Binder design against the transcriptional antiterminator Rof

The target is Rof from Gammaproteobacteria: MTDRPDNDDYRPISCERYAELELHIMHARRLRVAWRTPQGQHIDTLIPEDLHTRDGAEYLVARNRLGEAFIIRLDQLQRFRPL

The starting minibinder is: MKKKRSKEEEEALKLVMELMAKIKELLKEGLISKEKVKKIVKRLKRRFPRFSPEIDRFLEELMKEFQ

Predicted structure:
């Protein structure tokens, strides 16, 4: 079952935060990222690679140091800062 | 037609144009590929459709320079 959840609760992040993510992707900056999902709080060091839109929501595509891919809905991002 | 821009829209346009200017800098320095530029521009137009004319104009000029 592909993601069937309705993203009706998705709210776009501010354009300022969106622009920050685009800049970080352009520069391939390592980010300290904190985000929250239904499974709980997560923190990791990620390199942002892309942004995409799916099912009415926007997602950050990023990788950690081990090369694992993460896909994070933008309104679940709590904090991100370049290292 | 509706023409007025709110303060919020003016700030968003400024951010978009700053991003486009950064793309130009990175292209001049060879630090970003044209393919990555096309992806970013496509995302910007999807996120900020009201600014597509400004984005398209900038991109057109940019592509002429780096043809």
């Amino acid at each position: 079952m592909t993601d069937r959840p309705d993203n009706d609760d998705y709210r776009p992040i501010s354009c300022e935060r969106y622009a920050e993510l685009e800049l970080h992707i352009m520069h391939a900056r390592r980010l300290r990222v904190a985000w929250r999902t239904p499974q709980g709080q997560h923190i990791d060091t990620l390199i942002p690679e892309d942004l995409h839109t799916r099912d009415g929501a926007e997602y950050l595509v990023a990788r950690n140091r081990l090369g694992e891919a993460f896909i994070i809905r933008l309104d679940q991002l709590q904090r991100f800062r370049p290292l | 037609m509706k023409k007025k821009r709110s303060k919020e829209e003016e700030e968003a346009l400024k951010l978009v144009m700053e991003l486009m200017a950064k793309i130009k800098e990175l292209l001049k320095e060879g630090l970003i590929s044209k393919e990555k530029v096309k992806k970013i521009v496509k995302r910007l137009k999807r996120r900020f459709p009201r600014f597509s004319p400004e984005i398209d104009r900038f991109l057109e000029e940019l592509m002429k320079e780096f043809q």

All structures and outcomes here are computational predictions, and none is measured.

Problem: The starting design is the current lead. How does it fare with valine in place of Leu15 and phenylalanine in place of Leu19, both in its first helix?

Solution: It ranks far worse. The shorter Val15 no longer reaches target Ala19, while Phe19 keeps leucine's partners. Binder Lys22 and Lys36 lose contacts too, suggesting that the fit shifts.

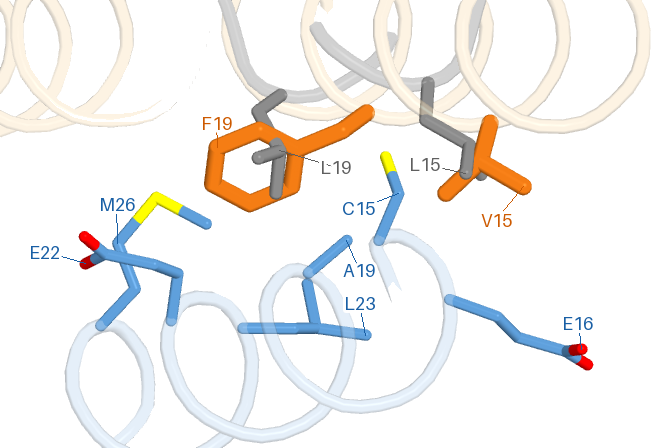
Valine in place of Leu15 and phenylalanine in place of Leu19 (old side chains gray, new orange), with target Cys15, Ala19 and Met26 in blue. The close-ups each come from a single predicted structure, whose polar contacts are dashed; only those that persist from model to model count as bonds in the text.

Problem: What follows from tyrosine in place of binder Lys22 and tryptophan in place of Ile23?

Solution: The pair is predicted to be severely damaging. Both original residues lie against target Met26, where two large rings may not fit, but the variant has no reliable pose to check.

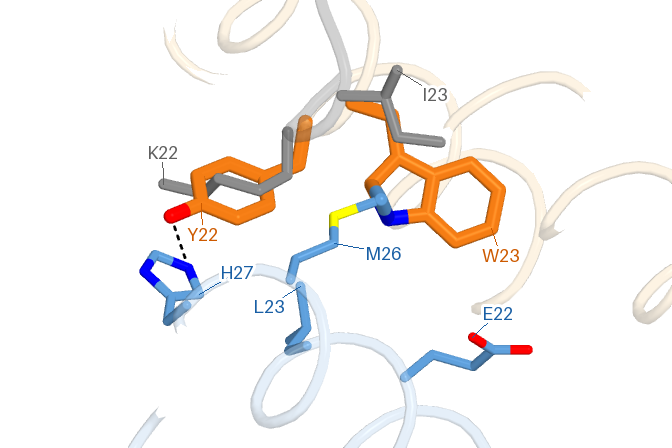
Tyrosine in place of Lys22 and tryptophan in place of Ile23, with target Leu23, Met26 and His27.

Problem: How does the binder rank with isoleucine in place of Leu19 and, in its second helix, glutamate in place of Ile40?

Solution: Far worse. Both positions lose contact with target Met26, and Glu40 brings a negative charge near target Glu22 and Asp50, which probably repel it.

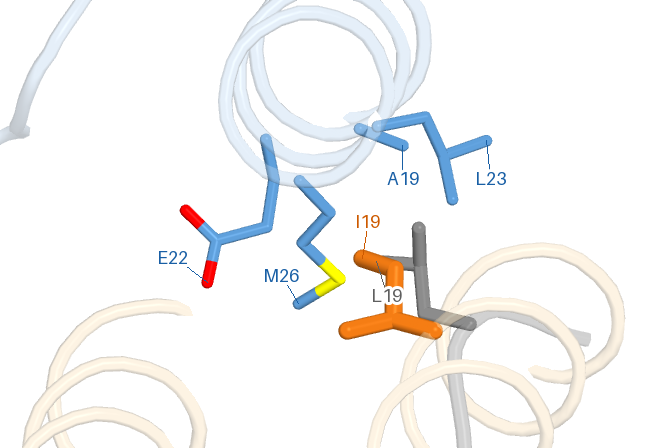
Isoleucine in place of Leu19, with target Ala19, Glu22, Leu23 and Met26.

Problem: What happens with valine in place of binder Leu19 and lysine in place of Glu25?

Solution: This trial ranks worse. Val19 keeps target Ala19 and Leu23 but falls short of Glu22 and Met26. Binder position 25 has no lasting contact either way, though an indirect effect is possible.

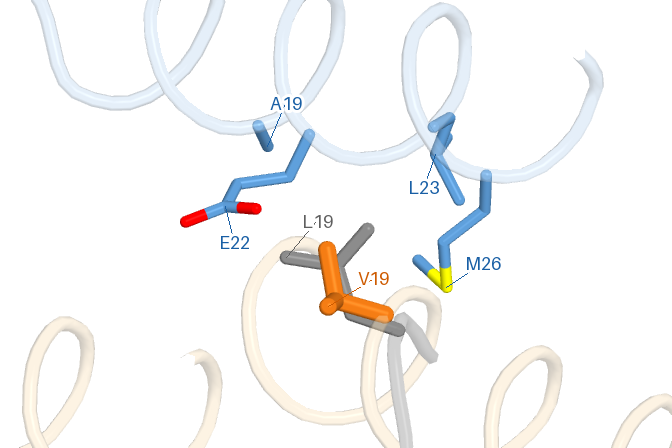
Valine in place of Leu19, with target Ala19, Glu22, Leu23 and Met26.

Problem: What about valine in place of binder Leu19 with methionine in place of Ile23?

Solution: The pair ranks better and becomes the current lead. Met23 keeps the contact with target Met26, Val19 now touches target Glu22, Leu23 and Met26, and binder Lys36 gains a salt bridge to target Asp50. Flexible methionine may help the helix settle, although neither replacement is tried alone.

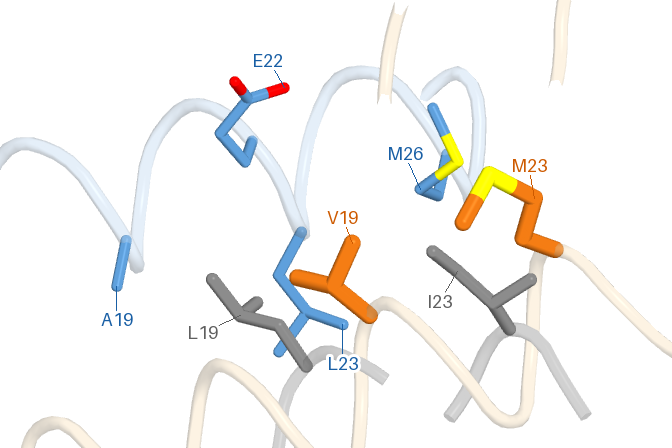
Valine in place of Leu19 and methionine in place of Ile23, with target Glu22, Leu23 and Met26.

Problem: How does the current lead respond to tyrosine in place of Leu26 and glutamine in place of Arg47?

Solution: It ranks far worse, with no dependable pose. In the lead, Leu26 rests on target Met26, while Arg47 hydrogen-bonds to the target's Ile13 backbone and pairs with Glu58. Neutral glutamine cannot form that salt bridge, and tyrosine may add crowding.

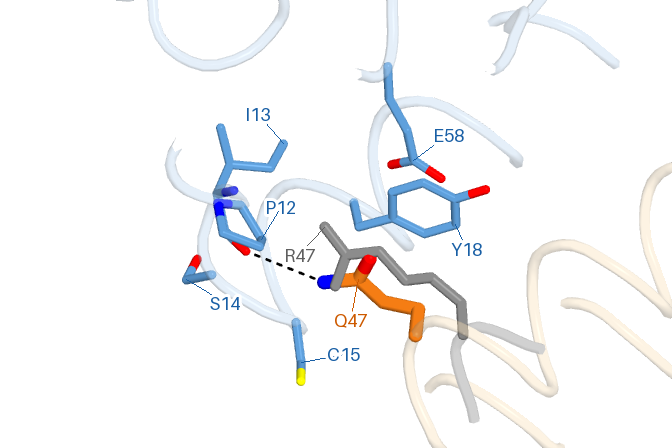
Glutamine in place of Arg47, with target Ile13, Tyr18 and Glu58.

Problem: What is the effect of lysine in place of binder Val19 and tyrosine in place of Lys22?

Solution: The prediction is heavy damage, and the binder's placement becomes uncertain. Lysine may bury a charge where valine meets target Leu23 and Met26. Tyr22 is suspect too, given its earlier showing.

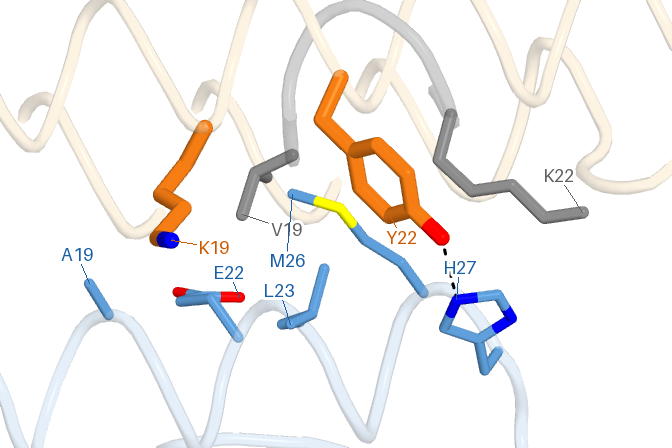
Lysine in place of Val19 and tyrosine in place of Lys22, with target Leu23, Met26 and His27.

Problem: What comes of asparagine in place of binder Ala12 and glutamate in place of Lys22?

Solution: The pair is predicted to be advantageous and becomes the current lead. Ala12 only grazes target Ala19, whereas Asn12 sits against target Cys15. Binder Glu22 keeps lysine's contacts with target Met26 and His27, adds Leu23, and hydrogen-bonds to His27, a natural partner for a carboxylate. Either replacement could account for the gain.

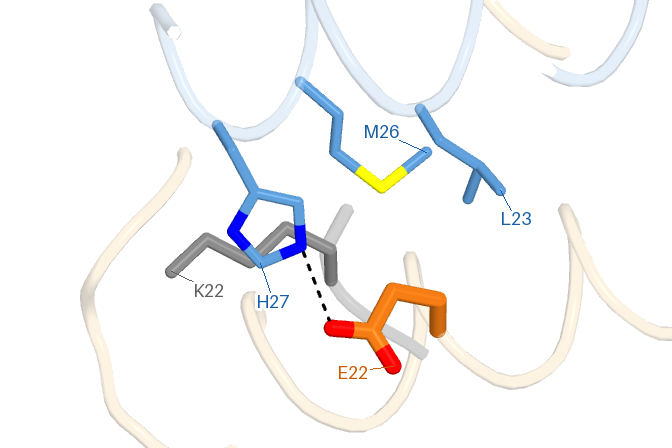
Glutamate in place of Lys22, with target Leu23, Met26 and His27.

Problem: How does the current lead fare with isoleucine in place of Leu15 and lysine in place of Ile40?

Solution: It ranks worse. Ile15 retains target Cys15 and Glu16, and Lys40 keeps Met26 while adding a salt bridge to target Glu22. However, binder Lys36 loses its hydrogen bond to the target's Ile25 backbone, and binder Arg46 leaves Thr53. The new salt bridge may not repay the cost of partly burying a charge.

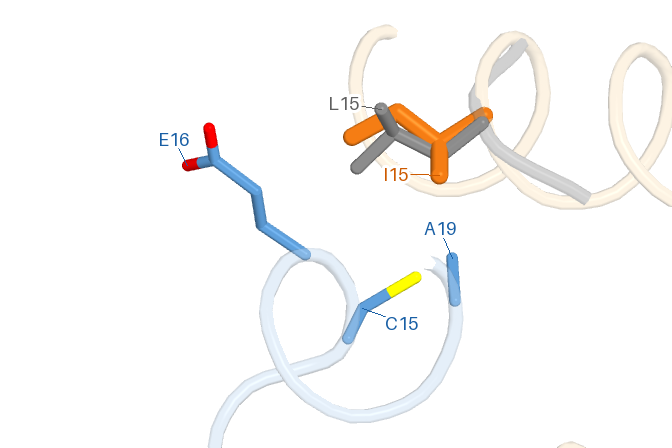
Isoleucine in place of Leu15, with target Cys15, Glu16 and Ala19.

Problem: What do valine in place of binder Met17 and arginine in place of Glu18 do?

Solution: They are predicted to be tolerated, and the lead stays. Position 17 has no stable target contact before or after. Arg18 newly reaches target Leu23, apparently to little effect.

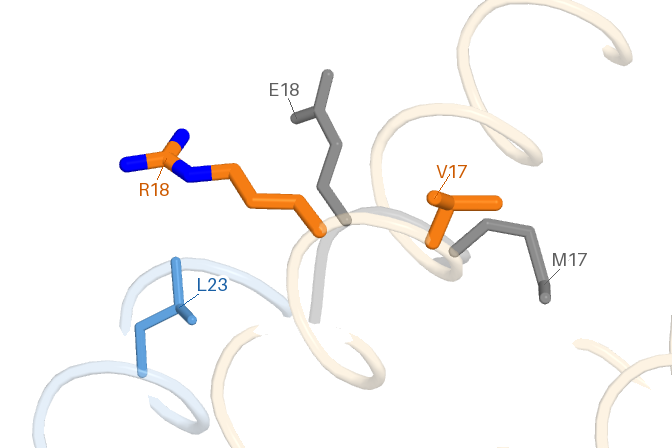
Valine in place of Met17 and arginine in place of Glu18, with target Leu23.

Problem: Where does the binder rank with valine in place of Leu44 and glutamate in place of Arg46?

Solution: About level with the current lead, which is kept. Either residue at 44 merely brushes target Tyr18 and Glu22. Glu46 gives up arginine's contact with target Thr53, so that contact seems dispensable.

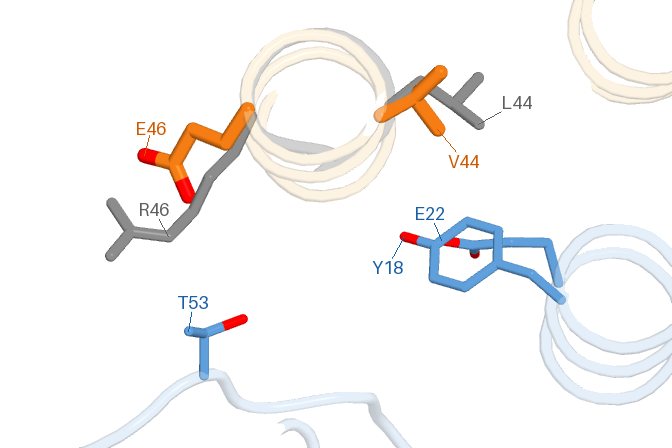
Valine in place of Leu44 and glutamate in place of Arg46, with target Tyr18, Glu22 and Thr53.

Problem: What results from glutamine in place of binder Met23 and asparagine in place of Lys39?

Solution: The variant ranks far worse and cannot be placed with confidence. It trades a nonpolar partner of target Met26 for a polar one and removes Lys39's salt bridge to target Asp50. Either loss could be responsible.

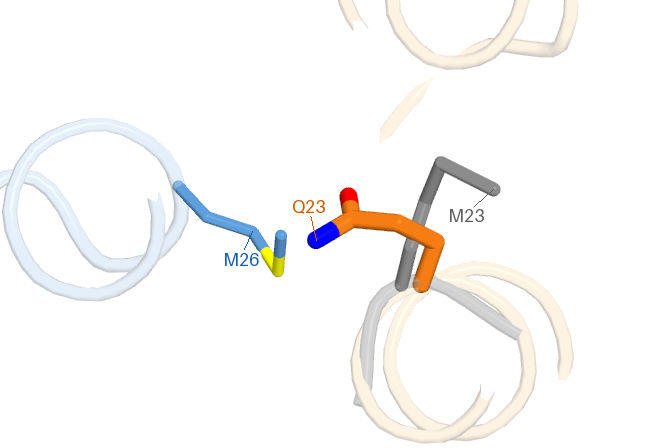
Glutamine in place of Met23, overlaid on the earlier design's pose, with target Met26.

Problem: What happens with leucine in place of binder Val19 and alanine in place of Val37?

Solution: The ranking hardly moves, so the lead stands. Leucine adds target Glu22 and Met26 to valine's Ala19 and Leu23, while position 37 stays out of steady contact. Both side chains appear to suit position 19.

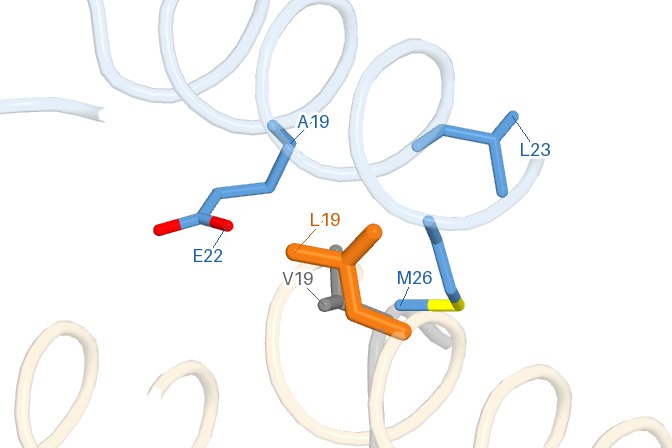
Leucine in place of Val19, with target Ala19, Glu22, Leu23 and Met26.

Problem: How does the binder fare with glutamine in place of both Glu22 and Arg43?

Solution: This pair is predicted to be tolerated, without displacing the lead. Gln22 preserves the hydrogen bond to target His27. Gln43 loses arginine's salt bridges to target Glu22 and Asp50 but hydrogen-bonds to Asp50 and the Leu51 backbone. Neutral hydrogen bonds seem able to stand in for charge here.

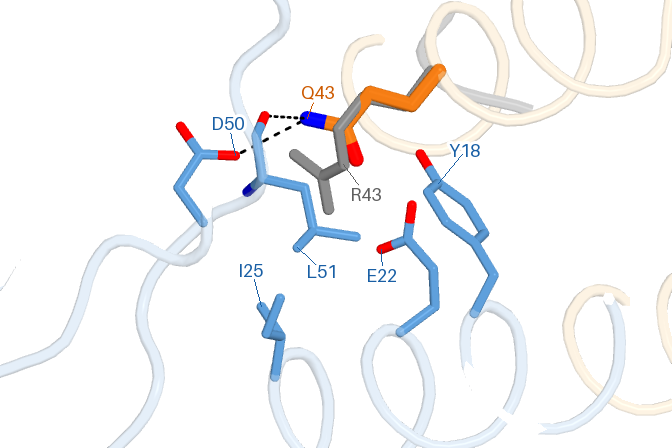
Glutamine in place of Arg43, with target Glu22, Asp50 and Leu51.

Problem: What is the effect of tryptophan in place of both binder Val19 and the loop residue Phe48?

Solution: The design ranks far worse. Trp19 adds target Met26 to valine's partners, and Trp48 keeps target Cys15 and Tyr18. The contacts do not explain the drop, though bulk may strain the fit.

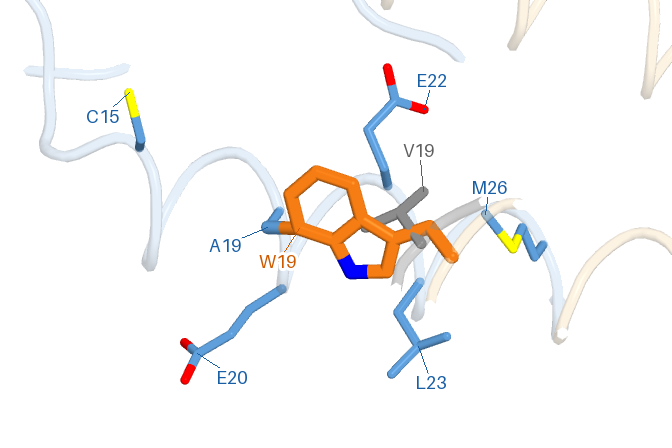
Tryptophan in place of Val19, with target Ala19, Leu23 and Met26.

Problem: What follows from methionine in place of binder Asn12 and phenylalanine in place of Arg47?

Solution: Severe damage is predicted. Met12 leaves target Cys15 and only skims Glu16. Phe47 lies against target Ile13, Tyr18 and Glu58 but can form neither arginine's backbone hydrogen bond nor its salt bridge, a plausible cause of the decline.

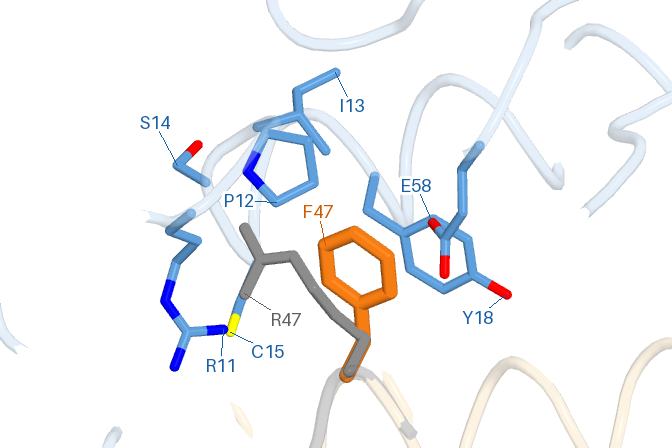
Phenylalanine in place of Arg47, with the old binder overlaid on the new pose, beside target Ile13, Tyr18 and Glu58.

The best design overall carries Asn12, Val19, Glu22 and Met23, ranks better than the start and has a confidently predicted interface: MKKKRSKEEEENLKLVMEVMAEMKELLKEGLISKEKVKKIVKRLKRRFPRFSPEIDRFLEELMKEFQ

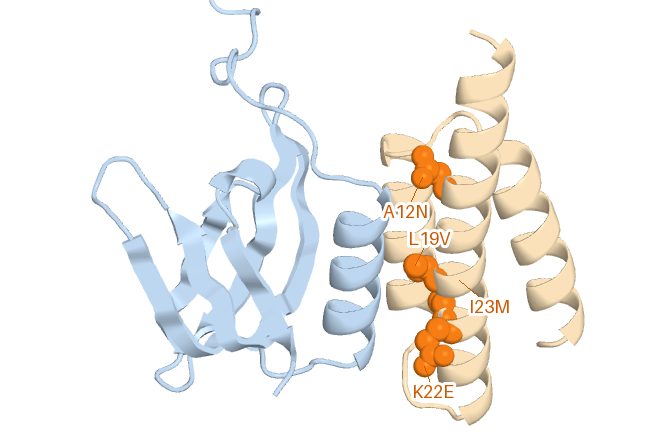
The final complex, with the target pale blue, the binder pale orange and side chains that differ from the start as orange spheres.

The predictions favor moderately sized nonpolar side chains along the target helix from Cys15 to Met26: leucine at binder position 15, valine or leucine at 19, methionine at 23, leucine at 26 and isoleucine at 40, with Phe48 against target Cys15 and Tyr18. At the edges, they favor binder Asn12 beside target Cys15 and glutamate or glutamine at 22 to hydrogen-bond with target His27.

The binder's second helix supplies polar partners: Lys36 for the target's Ile25 backbone, Lys39 and arginine or glutamine at 43 for Asp50, and Arg47 for Glu58 and the Ile13 backbone. Binder positions 17, 18, 37, 44 and 46 look more forgiving. Since every replacement comes paired, the cautions are inferences, but the predictions discourage aromatic rings at 19, 22, 23 or 26, charges at 19 or 40, and giving up Arg47.